Interviewer: The target is a bacterial UPF0033 domain-containing protein: MDLRGEECPYTFLKARLALEPLPPGARLRVVVDNDTSARDVPRSLAGAGHRVLAIEPGEAGVHVIVVERGGP

The starting antibody Fv, numbered sequentially along each chain, is: VH: EVQLQESGPGLVKPGGSLSLSCAASGFTSSIQLMSWVRQTPERGLEWVAYIRIAFGKSYAPSTVKGRFTVSRDNAKNTLYLQMNSLTSEDTAVYYCAASTSPTDDSLDYWGQGTLVTVSS VL: DIQMTQSPASLSASVGDRVTITCRASENIGKYLAWYQQKPGKSPKLLVYNANNLEEGVPSRFSGSGSGTDFSLTISSLQPEDFATYYCQHDDEKSLTFGSGTKLEIK

Backbone model:
């Protein structure tokens, strides 16, 4: 899931909506390109009951948030 | 595990400058944030700067009024603190600390601290 | 700036006592609060993150609670090694503000 160019709260909302139909334990990779998203999206997803596994470097200018669908 | 090691102690006169360093070793790929925190008996713990690793964004409180600059050498896994225009109120133990959590900024790894003395 | 008001500033207690230390934020910080323990001559040690999650290796007699503006750290049965200074910390809104500390001393 590519969220480059998005600003919170839209980045969090789109990531949460993408996770909702997934079964518990499924993983989503969320691409971000700015510090605010890299800080806030993991916190908001954790607050929604999902498990953030890592924030990894991606191609130049981006990072990838690895998140596991929480449940129930 | 992460290990943090600050540079040795410093003595500087008021108005002077000093650069601190902190070498990170061990599982350094997990570090999300590195911070400088200072301590005196009178004021306790006080954050003075931090940098987020992902995009290199740095932060500092107004109390250091742009006199302190944090930076990081990614190749060396080393955090730096440049301190300028020092006064006696900057005398403290300076800790290097790190967060490895992707979802909060709690500081789960700390160095041993290094004493900075600003005295005539 | 968010201010963290920590109380009491000092506390005397006996081994086996239940003690509670409080921290109040000047505005709503959700659950973004950590607790640290520091013994004389040592670096701070993280005890609790996100208000109520124990850090790995922290004894279960420690517990954190609260959200919003009012938070507490409780030690259910004080042990000799628990005499230390405790700090709360807010880690949201681009700052890492600490409380002023609570020194816990043996009675």
């Amino acid at each position: 899931m590519d969220l480059r160019g998005e600003e919170c709260p839209y980045t969090f909302l789109k990531a949460r909506l993408a996770l909702e139909p997934l079964p518990p334990g499924a993983r989503l990779r969320v691409v971000v390109d700015n510090d605010t998203s890299a800080r806030d999206v993991p916190r908001s997803l954790a607050g929604a009951g999902h498990r953030v596994l890592a924030i990894e470097p991606g191609e130049a200018g981006v990072h990838v948030i690895v998140v596991e669908r929480g449940g129930p | 595990e992460v290990q943090l090691q600050e540079s040795g102690p410093g003595l500087v006169k008021p108005g002077g400058s000093l650069s601190l360093s902190c070498a990170a070793s061990g599982f350094t790929s997990s570090i999300q944030l590195m911070s400088w925190v200072r301590q005196t008996p009178e004021r306790g713990l006080e954050w003075v700067a931090y940098i987020r690793i992902a995009f290199g964004k740095s932060y500092a409180p107004s109390t250091v009024k742009g006199r302190f600059t944090v930076s990081r050498d990614n190749a060396k896994n080393t955090l730096y603190l440049q301190m300028n225009s020092l006064t006696s109120e900057d005398t403290a133990v300076y800790y290097c600390a790190a967060s490895t959590s992707p979802t909060d900024d709690s500081l789960d790894y700390w160095g041993q601290g290094t004493l900075v003395t600003v005295s005539s | 700036d968010i201010q963290m008001t920590q109380s009491p500033a000092s506390l005397s207690a006996s081994v086996g006592d239940r003690v509670t230390i409080t921290c109040r934020a000047s505005e709503n910080i959700g659950k973004y609060l950590a607790w640290y323990q520091q013994k004389p001559g040592k670096s701070p040690k993280l005890l609790v993150y996100n208000a109520n999650n124990l850090e790995e290796g922290v004894p279960s007699r420690f517990s954190g609670s609260g959200s919003g503006t009012d938070f507490s750290l409780t030690i259910s049965s004080l042990q000799p090694e628990d005499f230390a200074t405790y700090y709360c910390q807010h880690d949201d809104e681009k700052s890492l503000t600490f409380g002023s500390g609570t020194k816990l001393e043996i009675k």

Designer: All structures and binding effects here are predicted rather than measured, and may be mistaken.

Interviewer: Does the light-chain mutation L:E93T help or hurt?

Designer: It is predicted to hurt. L:E93, in CDR-L3, only grazes the target's R39, yet with threonine no reliable pose emerges. The negative charge may matter near that arginine even without close contact.

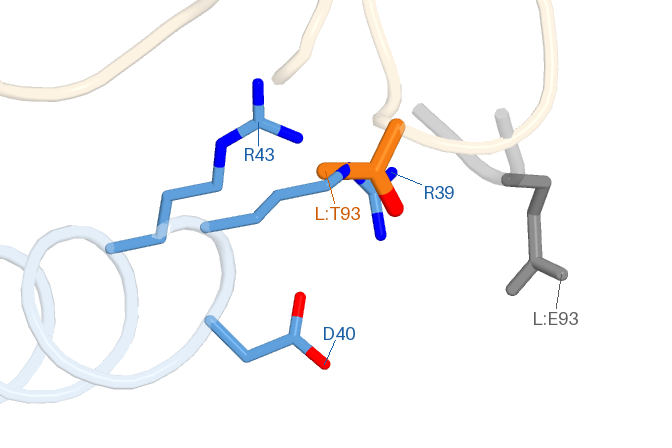
L:E93T is overlaid on the parent's pose, with the old side chain gray, the new one orange, and target R39, D40 and R43 blue. These views use one predicted model apiece and draw its polar contacts as dashes; the text goes by what most predictions agree on, which may be fewer bonds.

Interviewer: In the heavy chain, is H:D104A predicted to strengthen or weaken binding?

Designer: To weaken it. This CDR-H3 aspartate just brushes target R43, and the alanine candidate cannot be placed with confidence. A lost longer-range attraction could be responsible.

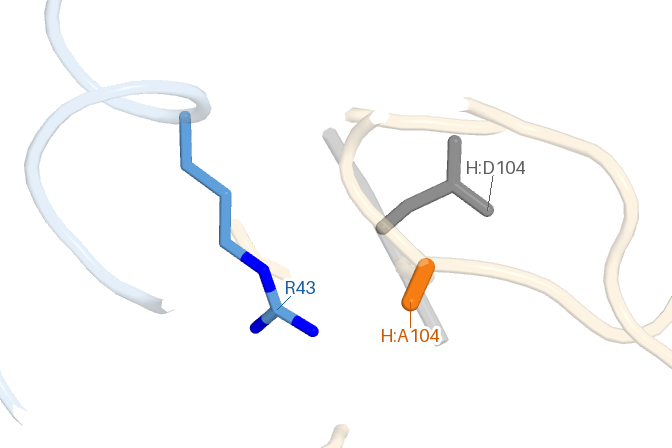
H:D104A is shown with target R43.

Interviewer: Is H:P102V a gain or a loss?

Designer: A wash in the predictions, so proline stays. H:P102 in CDR-H3 rests against the target's strand residues V52 and I55. Valine also reaches target A54, without evident benefit.

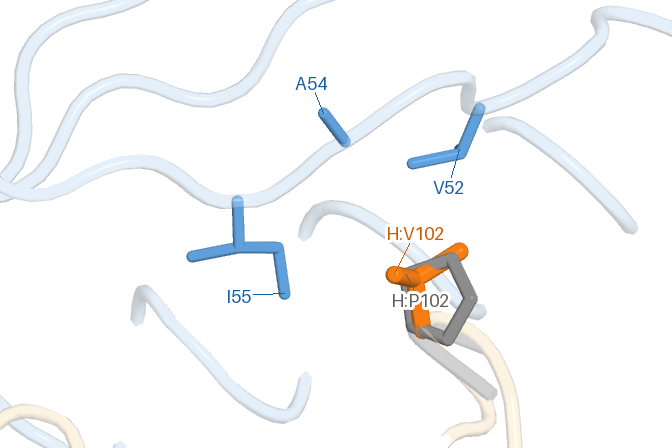
H:P102V is shown with target V52, A54 and I55.

Interviewer: Does H:P102G improve binding?

Designer: No, predicted binding is worse. Packing against target V52 and I55 gives way to an uncertain pose. Glycine has no side chain to cover those hydrophobic residues, and it may also loosen the loop.

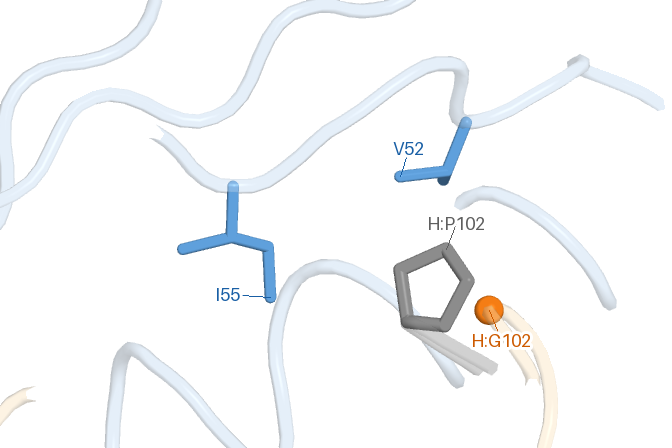
H:P102G is overlaid on the parent's pose beside target V52 and I55.

Interviewer: Weaker or stronger with L:K94W?

Designer: Stronger, as modelled, and this becomes the parent sequence. The CDR-L3 lysine hardly meets target R39, whereas tryptophan lies against both T36 and R39 on the target's helix. Replacing a positive charge with a broad ring plausibly suits that arginine. Elsewhere, H:F55 and H:K57 gain backbone hydrogen bonds to target D35. H:R52 also meets D35 and no longer sits close to the target's like-charged R43, though H:F55 loses target A38.

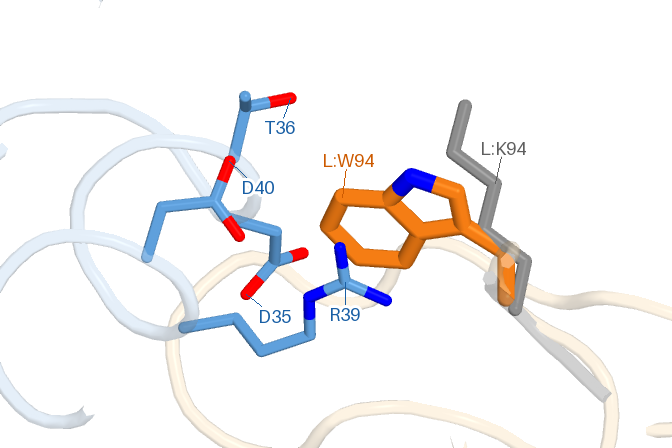
L:K94W is shown with target D35, T36, R39 and D40.

Interviewer: How does L:Y32V look?

Designer: Very poor; computed binding deteriorates sharply. The CDR-L1 tyrosine leans on target R43, and valine yields no dependable pose. A short, branched side chain probably cannot replace the ring's flat surface against arginine.

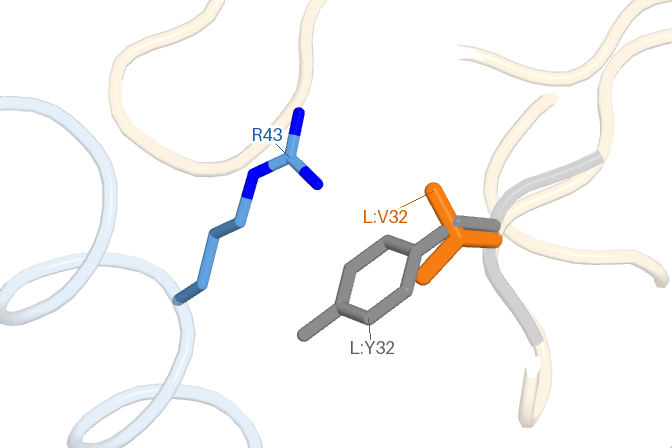
L:Y32V is overlaid on the parent's pose beside target R43.

Interviewer: Does L:D92S help or hurt?

Designer: It helps predicted binding and joins L:K94W in the parent sequence. The CDR-L3 aspartate only skims target R39 and R43, while the serine makes a backbone hydrogen bond to R39. A smaller residue may let the loop settle into place, outweighing the lost charge.

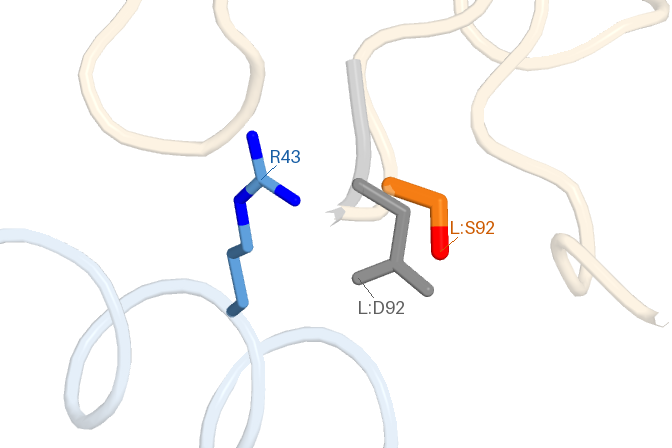
L:D92S is shown with target R43.

Interviewer: Is L:S92W expected to strengthen or weaken binding?

Designer: To weaken it greatly, so serine stays. The backbone bond to target R39 disappears, and tryptophan scarcely reaches target R43. H:R52 loses its packing against target D35 and R39 and again lies near R43. The bulk seems to shift the interface, and new contacts from H:A54 and H:F55 do not compensate.

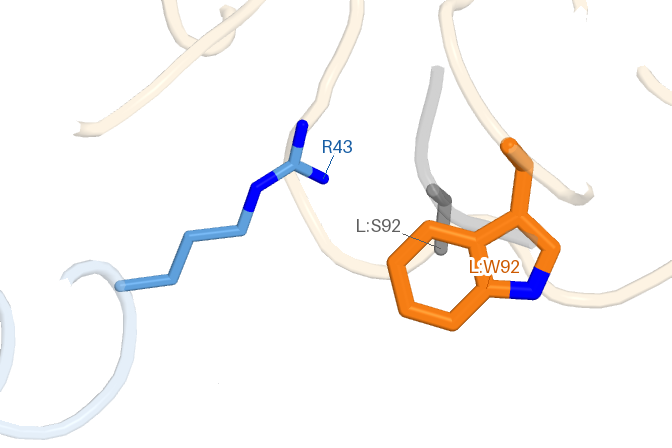
L:S92W is shown with target R43.

Interviewer: Is L:Y32N a gain or a loss?

Designer: A large predicted loss. With asparagine replacing the ring against target R43, the pose is uncertain. Neither this small polar residue nor the nonpolar valine substitutes, suggesting that tyrosine's size or aromatic face matters.

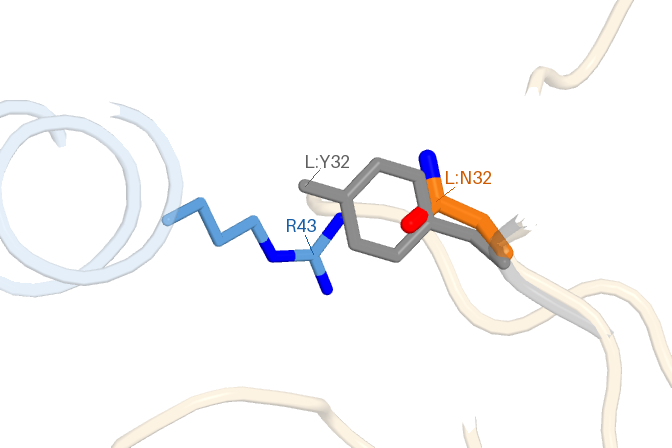
L:Y32N is overlaid on the parent's pose beside target R43.

Interviewer: Does H:R52Y improve binding?

Designer: No, modelled binding is far worse. The CDR-H2 arginine lies against target D35 and R39, and tyrosine trades that for a hydrogen bond to R39. Gains elsewhere include a salt bridge from H:K57 to target D35, but H:Q32, H:A54 and H:F55 lose contact with target I55, H63 and D33, respectively. The lost packing apparently outweighs the new polar bonds.

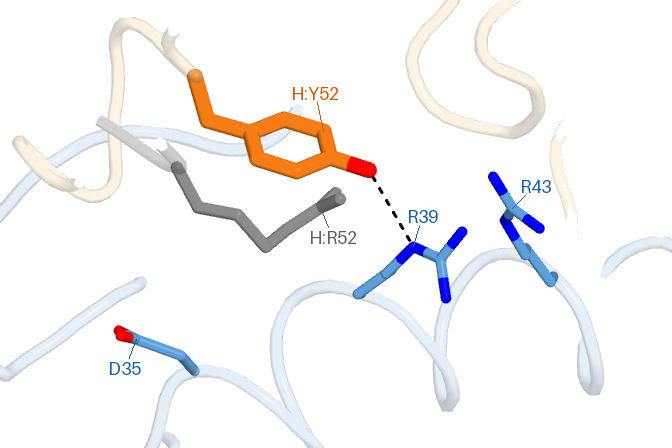
H:R52Y is shown with target D35, R39 and R43.

Interviewer: Weaker or stronger with H:P102L?

Designer: Stronger by prediction, and it enters the parent sequence. Leucine keeps proline's contacts with target V52 and I55 and adds A54, while H:Q32 loses target I55. Valine reaches the same residues without benefit, so the contacts alone don't explain this. The longer leucine may fill the patch more snugly, though the parent sequence also differs by now.

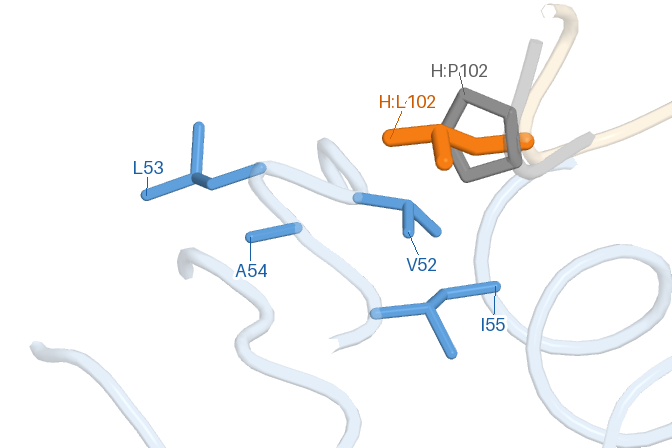
H:P102L is shown with target V52, L53, A54 and I55.

Interviewer: How does H:D104H look?

Designer: Poor; expected binding declines. Aspartate's glancing touch on target R43 goes, and histidine finds no lasting partner. Among other shifts, H:K57 gains a salt bridge to target D35, but H:R52 leaves D35 and nears R43, and H:A54 and H:F55 lose target H63 and V32. As with alanine, the missing negative charge is a plausible cause.

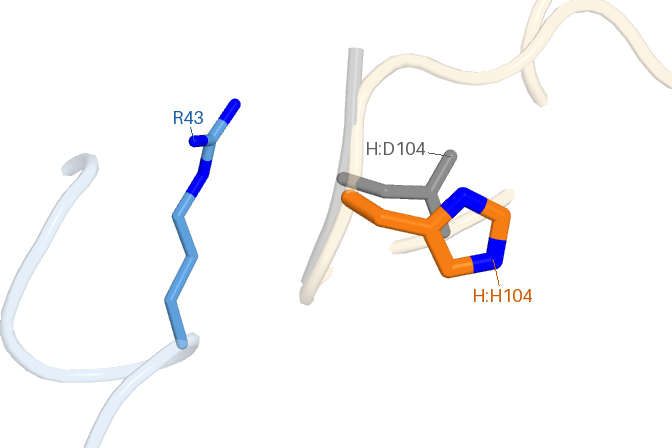
H:D104H is shown with target R43.

Interviewer: Does H:S30R help or hurt?

Designer: Neither; predicted binding is about the same, and the mutation is not kept. This CDR-H1 position makes no persistent target contact as serine or arginine, which probably explains the indifference.

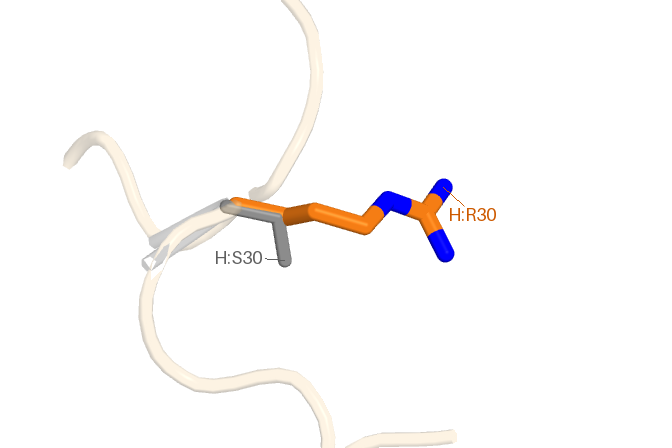
H:S30R is shown with no target residue near enough to draw.

Interviewer: Is L:E93L predicted to strengthen or weaken binding?

Designer: To weaken it severely. In the current parent sequence, L:E93 makes a backbone hydrogen bond to target R39, while the leucine candidate has no trustworthy pose. Leucine has the same backbone atoms, so this result, like threonine's, hints that glutamate contributes through charge or loop shape.

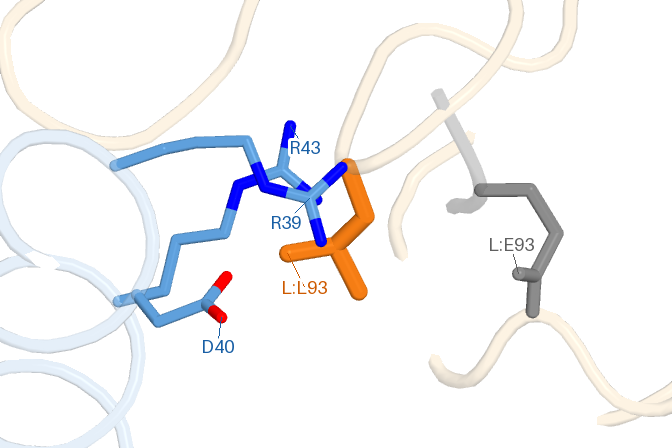
L:E93L is overlaid on the parent's pose beside target R39, D40 and R43.

Interviewer: Is L:D91A a gain or a loss?

Designer: A heavy loss, as computed. L:D91 in CDR-L3 holds target R43 through a salt bridge and a backbone hydrogen bond. With alanine, no convincing pose emerges, likely because the charge pairing is gone.

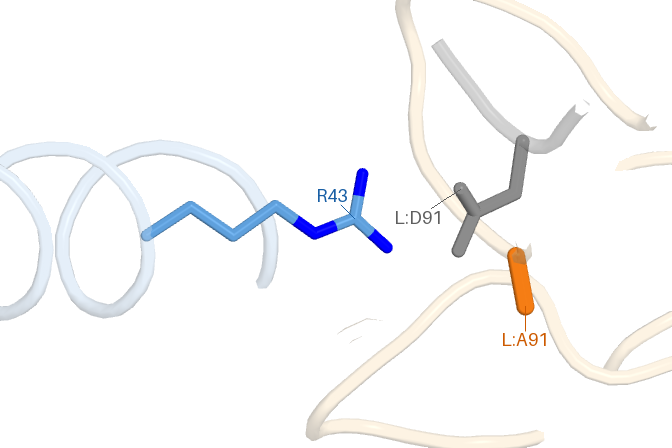
L:D91A is shown with target R43.

Interviewer: Which candidate is best overall?

Designer: The one carrying L:K94W, L:D92S and H:P102L. Its predicted binding is far better than the starting design's, with moderate confidence in the modelled interface.

Its sequence is: VH: EVQLQESGPGLVKPGGSLSLSCAASGFTSSIQLMSWVRQTPERGLEWVAYIRIAFGKSYAPSTVKGRFTVSRDNAKNTLYLQMNSLTSEDTAVYYCAASTSLTDDSLDYWGQGTLVTVSS VL: DIQMTQSPASLSASVGDRVTITCRASENIGKYLAWYQQKPGKSPKLLVYNANNLEEGVPSRFSGSGSGTDFSLTISSLQPEDFATYYCQHDSEWSLTFGSGTKLEIK

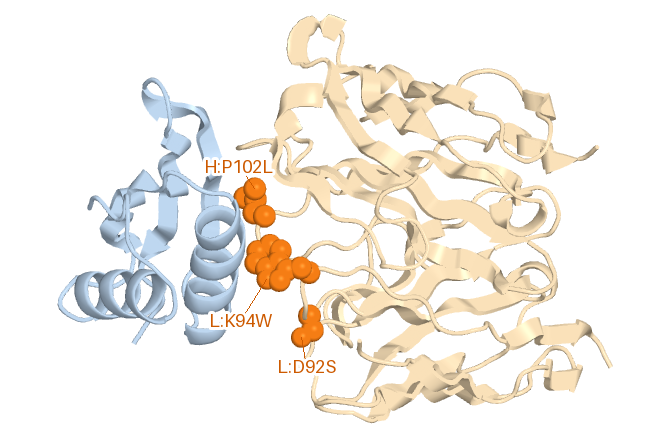
The final complex shows the target in pale blue and the binder in pale orange, with side chains that differ from the start as orange spheres.

Interviewer: What does this target want from a binder?

Designer: The predictions favor rings and well-placed acids around the target's helical arginines. Target R43 takes L:Y32's ring and salt bridges from L:D91 and H:D105. Target R39 takes L:W94's ring and backbone bonds from L:E93 and a small L:S92. H:D104 is worth keeping despite its slight contact.

They also favor leucine at H:102 over the target's hydrophobic V52, A54 and I55. Nearby, H:T103 meets target P42, A46 and V52, while H:F55 covers target V32 through D35, V62 and H63, though no candidate varies either position. Arginine at H:52, against target D35 and R39, is preferred to tyrosine.

They argue against removing the acids at L:91, L:93 or H:104, shrinking L:Y32, crowding L:92, or putting glycine at H:102.